Side-chain swaps in a minibinder against a BolA family regulator

The target is a BolA family transcriptional regulator from Marinicella.

Target sequence: MEPKIIEEKIKAHIDCDYIHVHSDDMRHYAATIVSPAFIGLNQLKRHRQIHQALGSVMGQEIHAMSIQAMTPDEYEQTHL

Starting binder sequence: SGGYVPLKNGYVLYLEPDENNPELYTSHYPPPEYAEKNYPEELERAKKIQVNKKPVATIDEAFDLLEKALQ

Predicted structure:
């Protein structure tokens, strides 16, 4: 599955300031997701929202996905 | 520290602190055949931090267990 399709699926459910999905083999994916919707949520709740947004695609067309979920403030602190 | 929860479909939900930013987590959801073939040592290590002995039916249940265990 093209990483861009995965980005669009996540964006359909989660408001994203920044999203980037990468894969070298179209089976393993790494996602960085920055969203104001994560403010006040712990990491487990953020990852839960992302897995729910992907639904059945997880485990079918996506064999494995590593996910980093940040608020805009958190992203700014790690990428300035 | 992270958490490991097996699912009845054979998939594993696994969270670990990010190596570069320990306040953030990386979550993994590998299928059984992929993890066994490509990450056998990582899978065995993850099982040692097992949050629940019995596999759960859904990923939502797996997150429920992780949230309870990491309170």

All structures and effects on binding described here are computed predictions, not laboratory measurements.

The first mutant puts aspartate in place of Phe63 and arginine in place of Leu66 in the binder's third helix. Phe63 lies against target His47, Arg48 and His51, and Leu66 against target Leu44. In summary, the prediction is a severe setback. No reliable bound arrangement emerges, plausibly because burying charges on this helical face is costly.

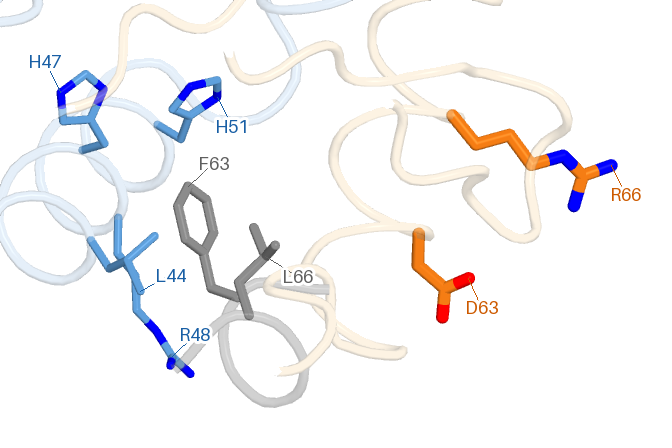
Aspartate in place of Phe63 and arginine in place of Leu66, overlaid on the parent pose near target Leu44, His47, Arg48 and His51, with old side chains gray, new ones orange and target residues blue. The close-ups each come from a single predicted structure, whose polar contacts are dashed; the description keeps to bonds found in a majority of the models.

Lysines in place of Leu15 and Tyr34 alter residues that touch target Leu44 and His28, respectively. Our calculations indicate that the pair disfavors complex formation. Neither lysine holds a contact, and binder Ser27 loses target His47, suggesting that flexible, charged chains replace this packing poorly.

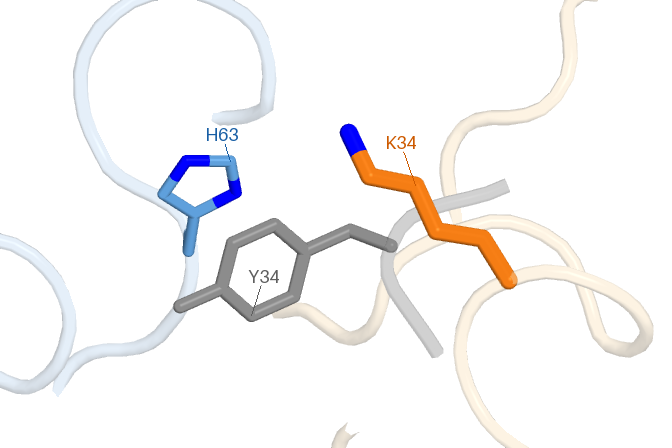
Lysine in place of Tyr34 near target His63, with the parent overlaid on the new pose.

Tyrosines in place of Pro30 and Ile59 change a loop residue grazing target His63 and Ala64 and a helix residue resting on target His51. Given these swaps, the model expects essentially unaltered binding. Tyr30 settles against target Ala64 while Tyr59 only skims target His51 and Gly55, so gain and loss may cancel. The parent sequence is retained.

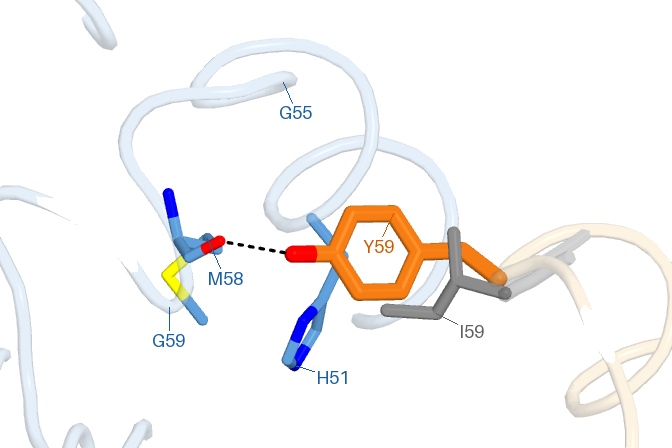
Tyrosine in place of Ile59, with target His51, Gly55, Met58 and Gly59.

The next mutant has glutamine in place of Leu15, which meets target Leu44, and methionine in place of Asp64, which forms a salt bridge with target Arg48. The predicted outcome is a less stable complex. Both new residues touch the same partners, but methionine cannot pair with a charge, a possible cause alongside two backbone hydrogen bonds lost elsewhere.

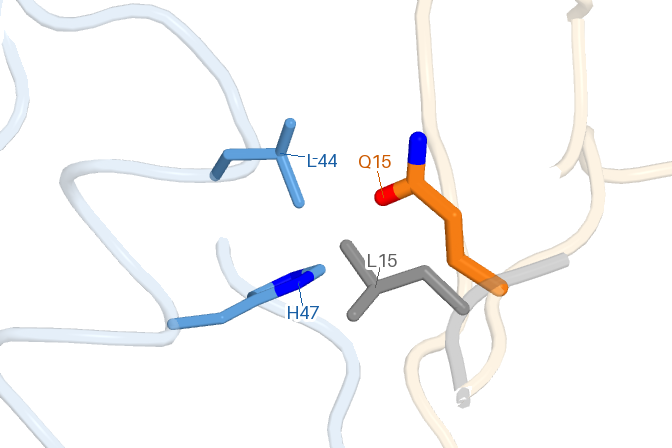
Glutamine in place of Leu15, with target Leu44 and His47.

Glutamate in place of Asp60, which bonds to target Arg48 and Gln52, accompanies asparagine in place of Leu66, a neighbor of target Leu44. Relative to the parent sequence, this is predicted to be a much poorer binder. It cannot be placed with confidence. Since glutamate preserves the charge, losing the hydrophobic leucine seems the likelier cause.

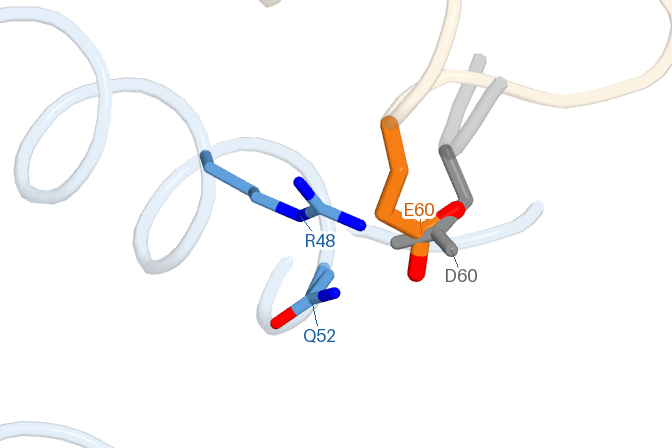
Glutamate in place of Asp60, overlaid on the parent pose near target Arg48 and Gln52.

Proline in place of Ser27 comes with lysine in place of Phe63. Both original residues touch target His47 and His51, and the serine's backbone pairs with target Ile67. The computed result amounts to a major setback, with no dependable pose. Proline lacks the amide hydrogen used in strand pairing and lysine removes an aromatic surface, so either could be responsible.

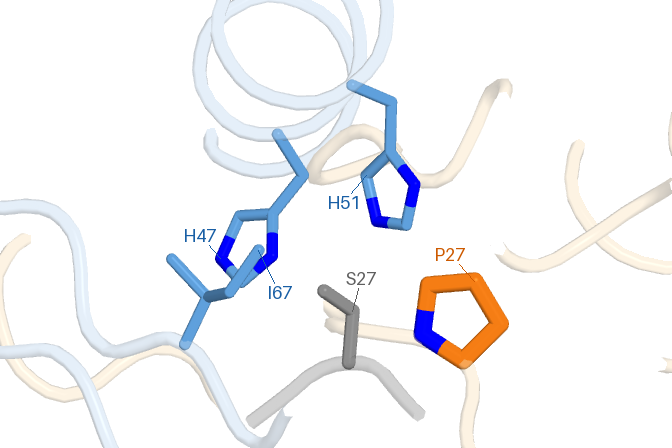
Proline in place of Ser27, overlaid on the parent pose near target His47, His51 and Ile67.

The binder's second strand next takes arginine in place of Tyr11 and isoleucine in place of Leu15, at contacts with target Gly59 and Leu44. Calculations indicate that these swaps favor complex formation, and the mutant becomes the parent sequence. Both contacts persist, and Arg11 adds a hydrogen bond to the backbone of target His63, which may contribute, although neither swap is isolated.

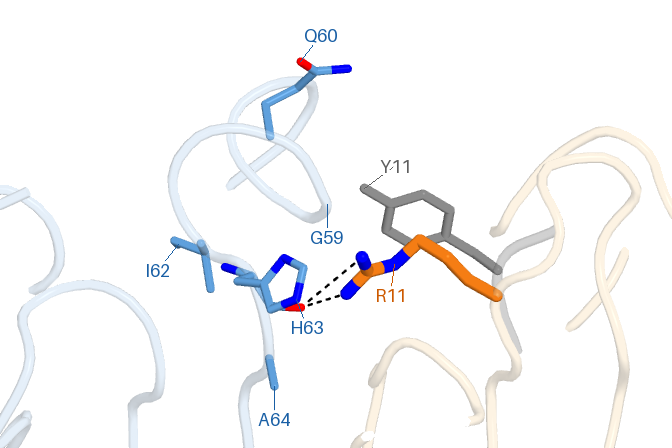
Arginine in place of Tyr11, with target Gly59, Gln60, Ile62, His63 and Ala64.

Isoleucine in place of Tyr29 is combined with glutamate in place of Asp60. The tyrosine touches target Met58 and pairs with the backbone of target Met65, while the aspartate holds target Arg48 and Gln52. Here the model expects diminished binding. Ile29 lies against target His51 and Met58 and Glu60 keeps the salt bridge, but each position loses a backbone hydrogen bond, perhaps explaining the decline.

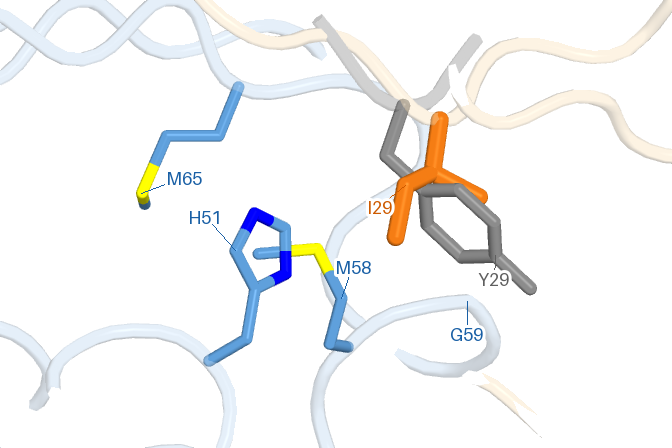
Isoleucine in place of Tyr29, with target His51, Met58, Gly59 and Met65.

Phenylalanine in place of Tyr34, which touches target His28 and Ala64, joins methionine in place of Phe63, which covers target His47, Arg48 and His51. The modelled outcome is a destabilized complex. Phe34 retains only target His28. Met63 keeps its partners, though a flexible chain may fit them less snugly than a ring.

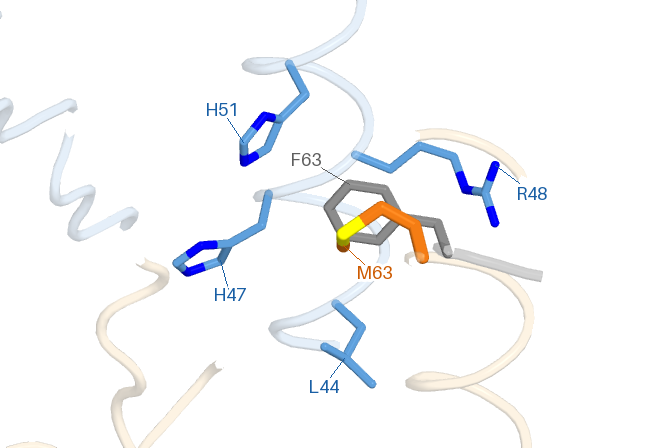
Methionine in place of Phe63, with target Leu44, His47, Arg48 and His51.

Histidine in place of Ile59 and isoleucine in place of Leu66 alter contacts with target His51 and Leu44. Against the parent sequence, predicted binding is far poorer. His59 moves to target Met58, and although Ile66 still meets target Leu44, binder Leu70 no longer does. The binder helix may seat differently with a polar ring and a beta-branched residue at these sites.

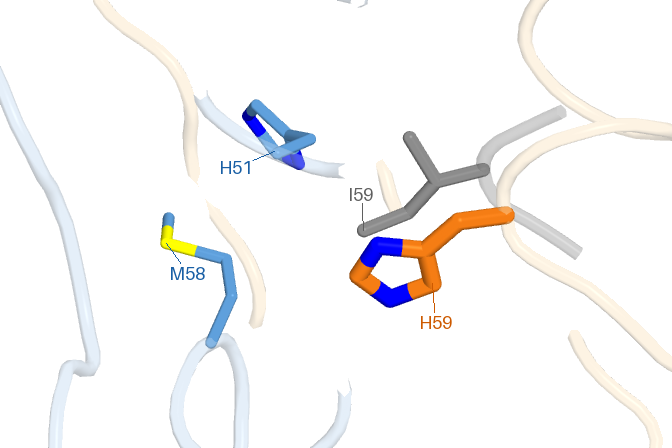
Histidine in place of Ile59, with target His51 and Met58.

Another mutant carries phenylalanine in place of Arg11, a partner of target Gly59 and His63, and asparagine in place of Ile15, beside target Leu44. Overall, the predicted change is neutral, and neither swap is kept. Phe11 rests against both of arginine's partners, possibly offsetting the faint contact left at Asn15.

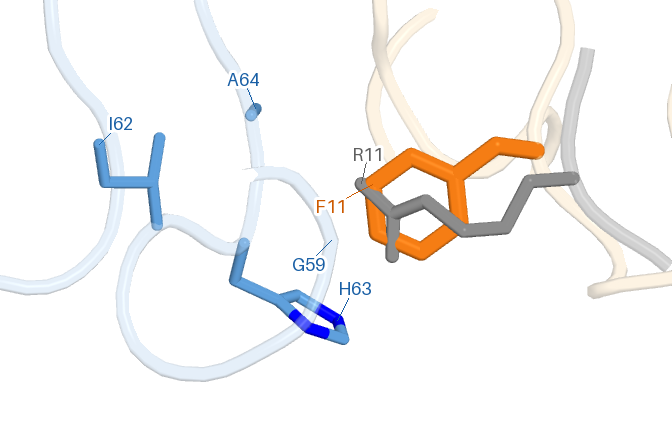
Phenylalanine in place of Arg11, with target Gly59, Ile62, His63 and Ala64.

Tryptophan in place of Tyr25, which contacts target Gln43 and His47, is paired with glutamate in place of Asp60, the partner of target Arg48 and Gln52. Our calculations show complex formation to be favored, making this the parent sequence. Both positions keep their contacts, Glu60 adds packing against target Gln52, and binder Phe63 reaches target Leu44. The larger side chains may fill the interface better, although Glu60 also appears in two earlier setbacks.

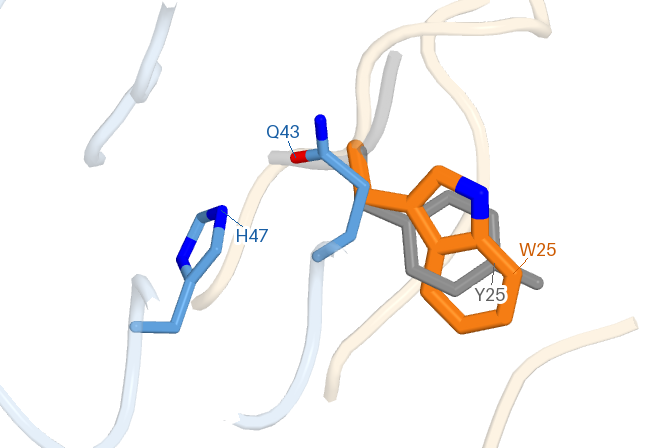
Tryptophan in place of Tyr25, with target Gln43 and His47.

Isoleucine in place of Tyr29, now lying against target Met58 and Gly59, comes with phenylalanine in place of Tyr39, which has no stable target contact. Given both swaps, expected binding is greatly diminished. Ile29 trades target Gly59 for His51, while Phe39 remains unengaged. Both Ile29 mutants thus fare worse, suggesting that this loop prefers tyrosine's longer, flatter side chain.

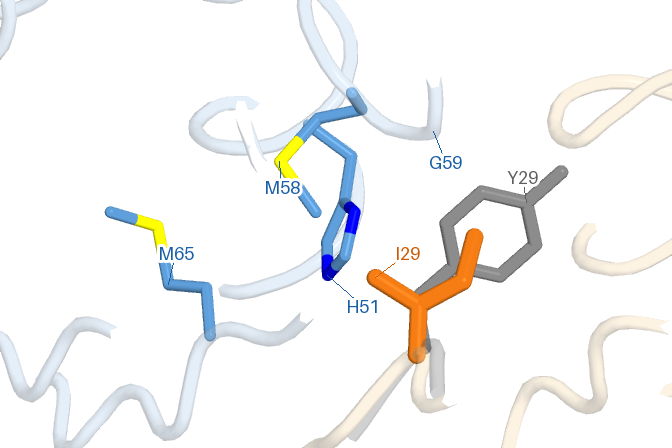
Isoleucine in place of Tyr29, near target His51, Met58, Gly59 and Met65.

Histidine in place of Arg11 accompanies leucine in place of Ser27. The arginine hydrogen-bonds to target Gly59 and His63, and the serine to target His47, His51 and the Ile67 backbone. The predicted outcome is a more stable complex, and both swaps enter the parent sequence. His11 simply rests on target Gly59, which gains a backbone bond with binder Tyr29 and packing from binder Pro31. Leu27 lies against target His51 and pairs with the backbone of target Met65. Shifted strand pairing and a closer loop apparently outweigh the lost hydrogen bonds.

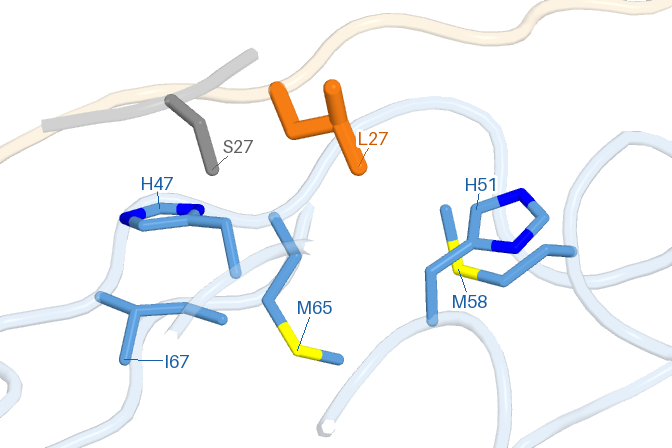
Leucine in place of Ser27, with target His47, His51, Met58, Met65 and Ile67.

Serine in place of Leu27, which covers target His51, is tried with glycine in place of Pro30, which grazes target Gly59 and His63. Relative to the parent sequence, the modelled binder is poorer. Ser27 regains hydrogen bonds to target His47 and His51, but binder Tyr29 and Pro31 lose contacts with target His63, perhaps because glycine loosens their loop.

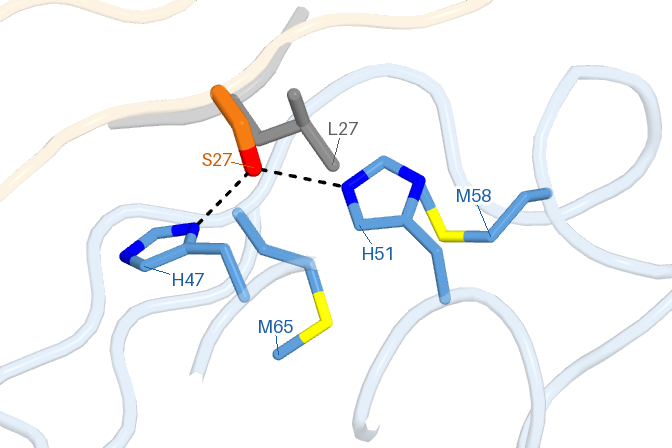
Serine in place of Leu27, with target His47, His51, Met58 and Met65.

Serine in place of Leu27, again at target His51, next joins tyrosine in place of Ile49, a second-helix residue without lasting target contact. In sum, the prediction is a large setback. Ser27 bonds to target His51 and Met65, but binder Leu24 and Thr26 lose packing along the target strand. Tyr49 gains no contact, so any effect it has is probably indirect.

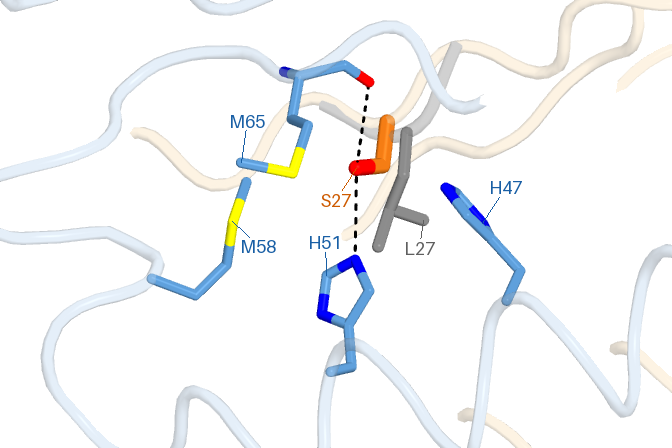
Serine in place of Leu27, near target His47, His51, Met58 and Met65.

Arginine in place of His11, which rests on target Gly59, comes with glycine in place of Glu16, which has no regular target partner. Calculations indicate that complex formation is strongly disfavored. Arg11 bonds to the backbone of target Gly59, while binder Tyr29 loses its bond there and Pro31 its packing. Gly16 remains unengaged but may weaken its strand.

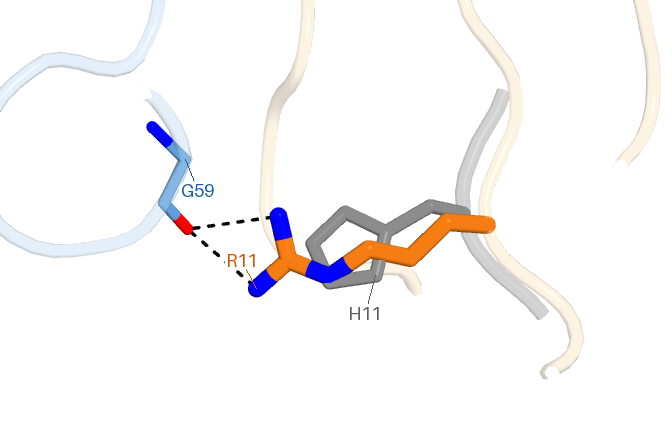
Arginine in place of His11, with target Gly59.

Arginine in place of His11, at target Gly59, is then combined with arginine in place of Gln50, a loop residue making no consistent target contact. The model expects sharply diminished binding. Arg50 finds no partner, while Arg11 again bonds to target Gly59 and the same loop contacts vanish, suggesting competition for that site.

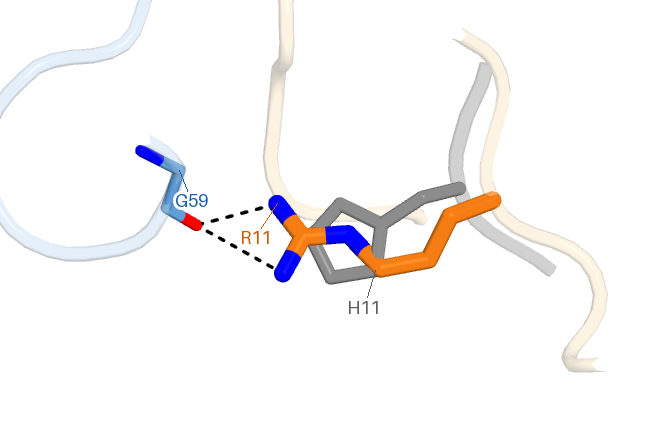
Arginine in place of His11, beside target Gly59.

Lysine in place of Glu41, a second-helix residue that does not steadily engage the target, accompanies arginine in place of His11 at target Gly59. The computed outcome is a greatly destabilized complex. Lys41 stays unengaged, Arg11 bonds to target Gly59 as binder Tyr29 loses that bond, and binder Tyr34 loses its bond to target Arg27. Arginine, though part of an earlier gain, seems ill suited to the Leu27 arrangement, but its companion swaps may also contribute.

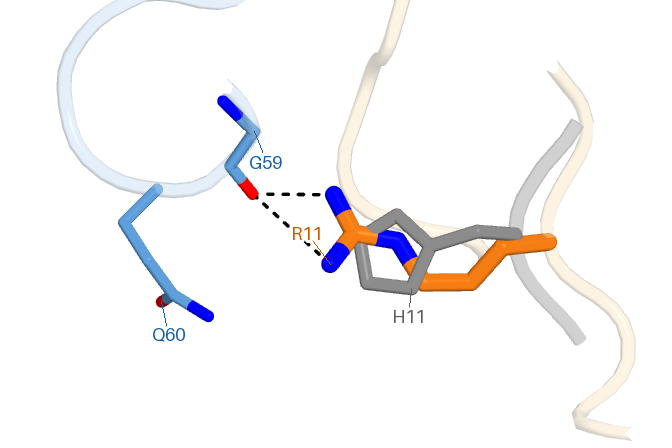
Arginine in place of His11, with target Gly59 and Gln60.

The best design overall carries His11, Ile15, Trp25, Leu27 and Glu60. Its interface is confidently modelled, and it is predicted to bind far better than the start.

Final binder sequence: SGGYVPLKNGHVLYIEPDENNPELWTLHYPPPEYAEKNYPEELERAKKIQVNKKPVATIEEAFDLLEKALQ

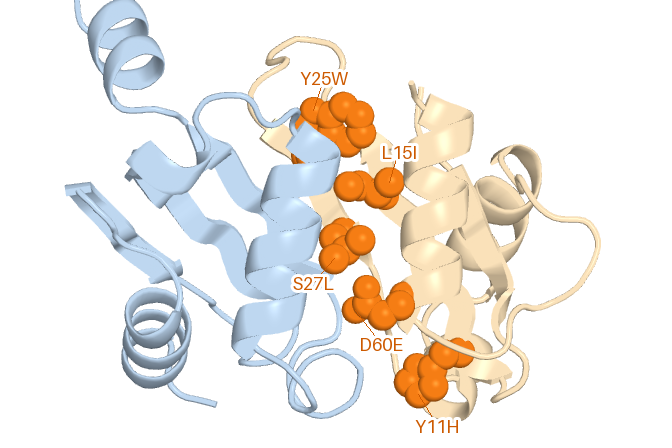
The final complex, with the target pale blue, the binder pale orange and side chains that differ from the start as orange spheres.

The predictions favor a binder that covers the target helix with hydrophobic side chains: Ile15, Phe63, Leu66 and Leu70 around target Leu44, and Leu27, Ile59 and Phe63 against target His51. Acidic binder residues at 60, 64 and 67 pair with target Arg48, the last also with target Lys45. Alongside, binder Trp25 and Leu27 make backbone bonds to target Ile67 and Met65, while binder Tyr29 and Pro31 meet target Gly59 and His63, with compact His11 nearby and Tyr34 reaching target Arg27.

Because swaps come in pairs, individual preferences remain inferences. The predictions argue against charged or polar residues at binder positions 63 and 66, isoleucine at 29, loss of the acid at 64 and, once Leu27 is present, a return to serine there or to arginine at 11.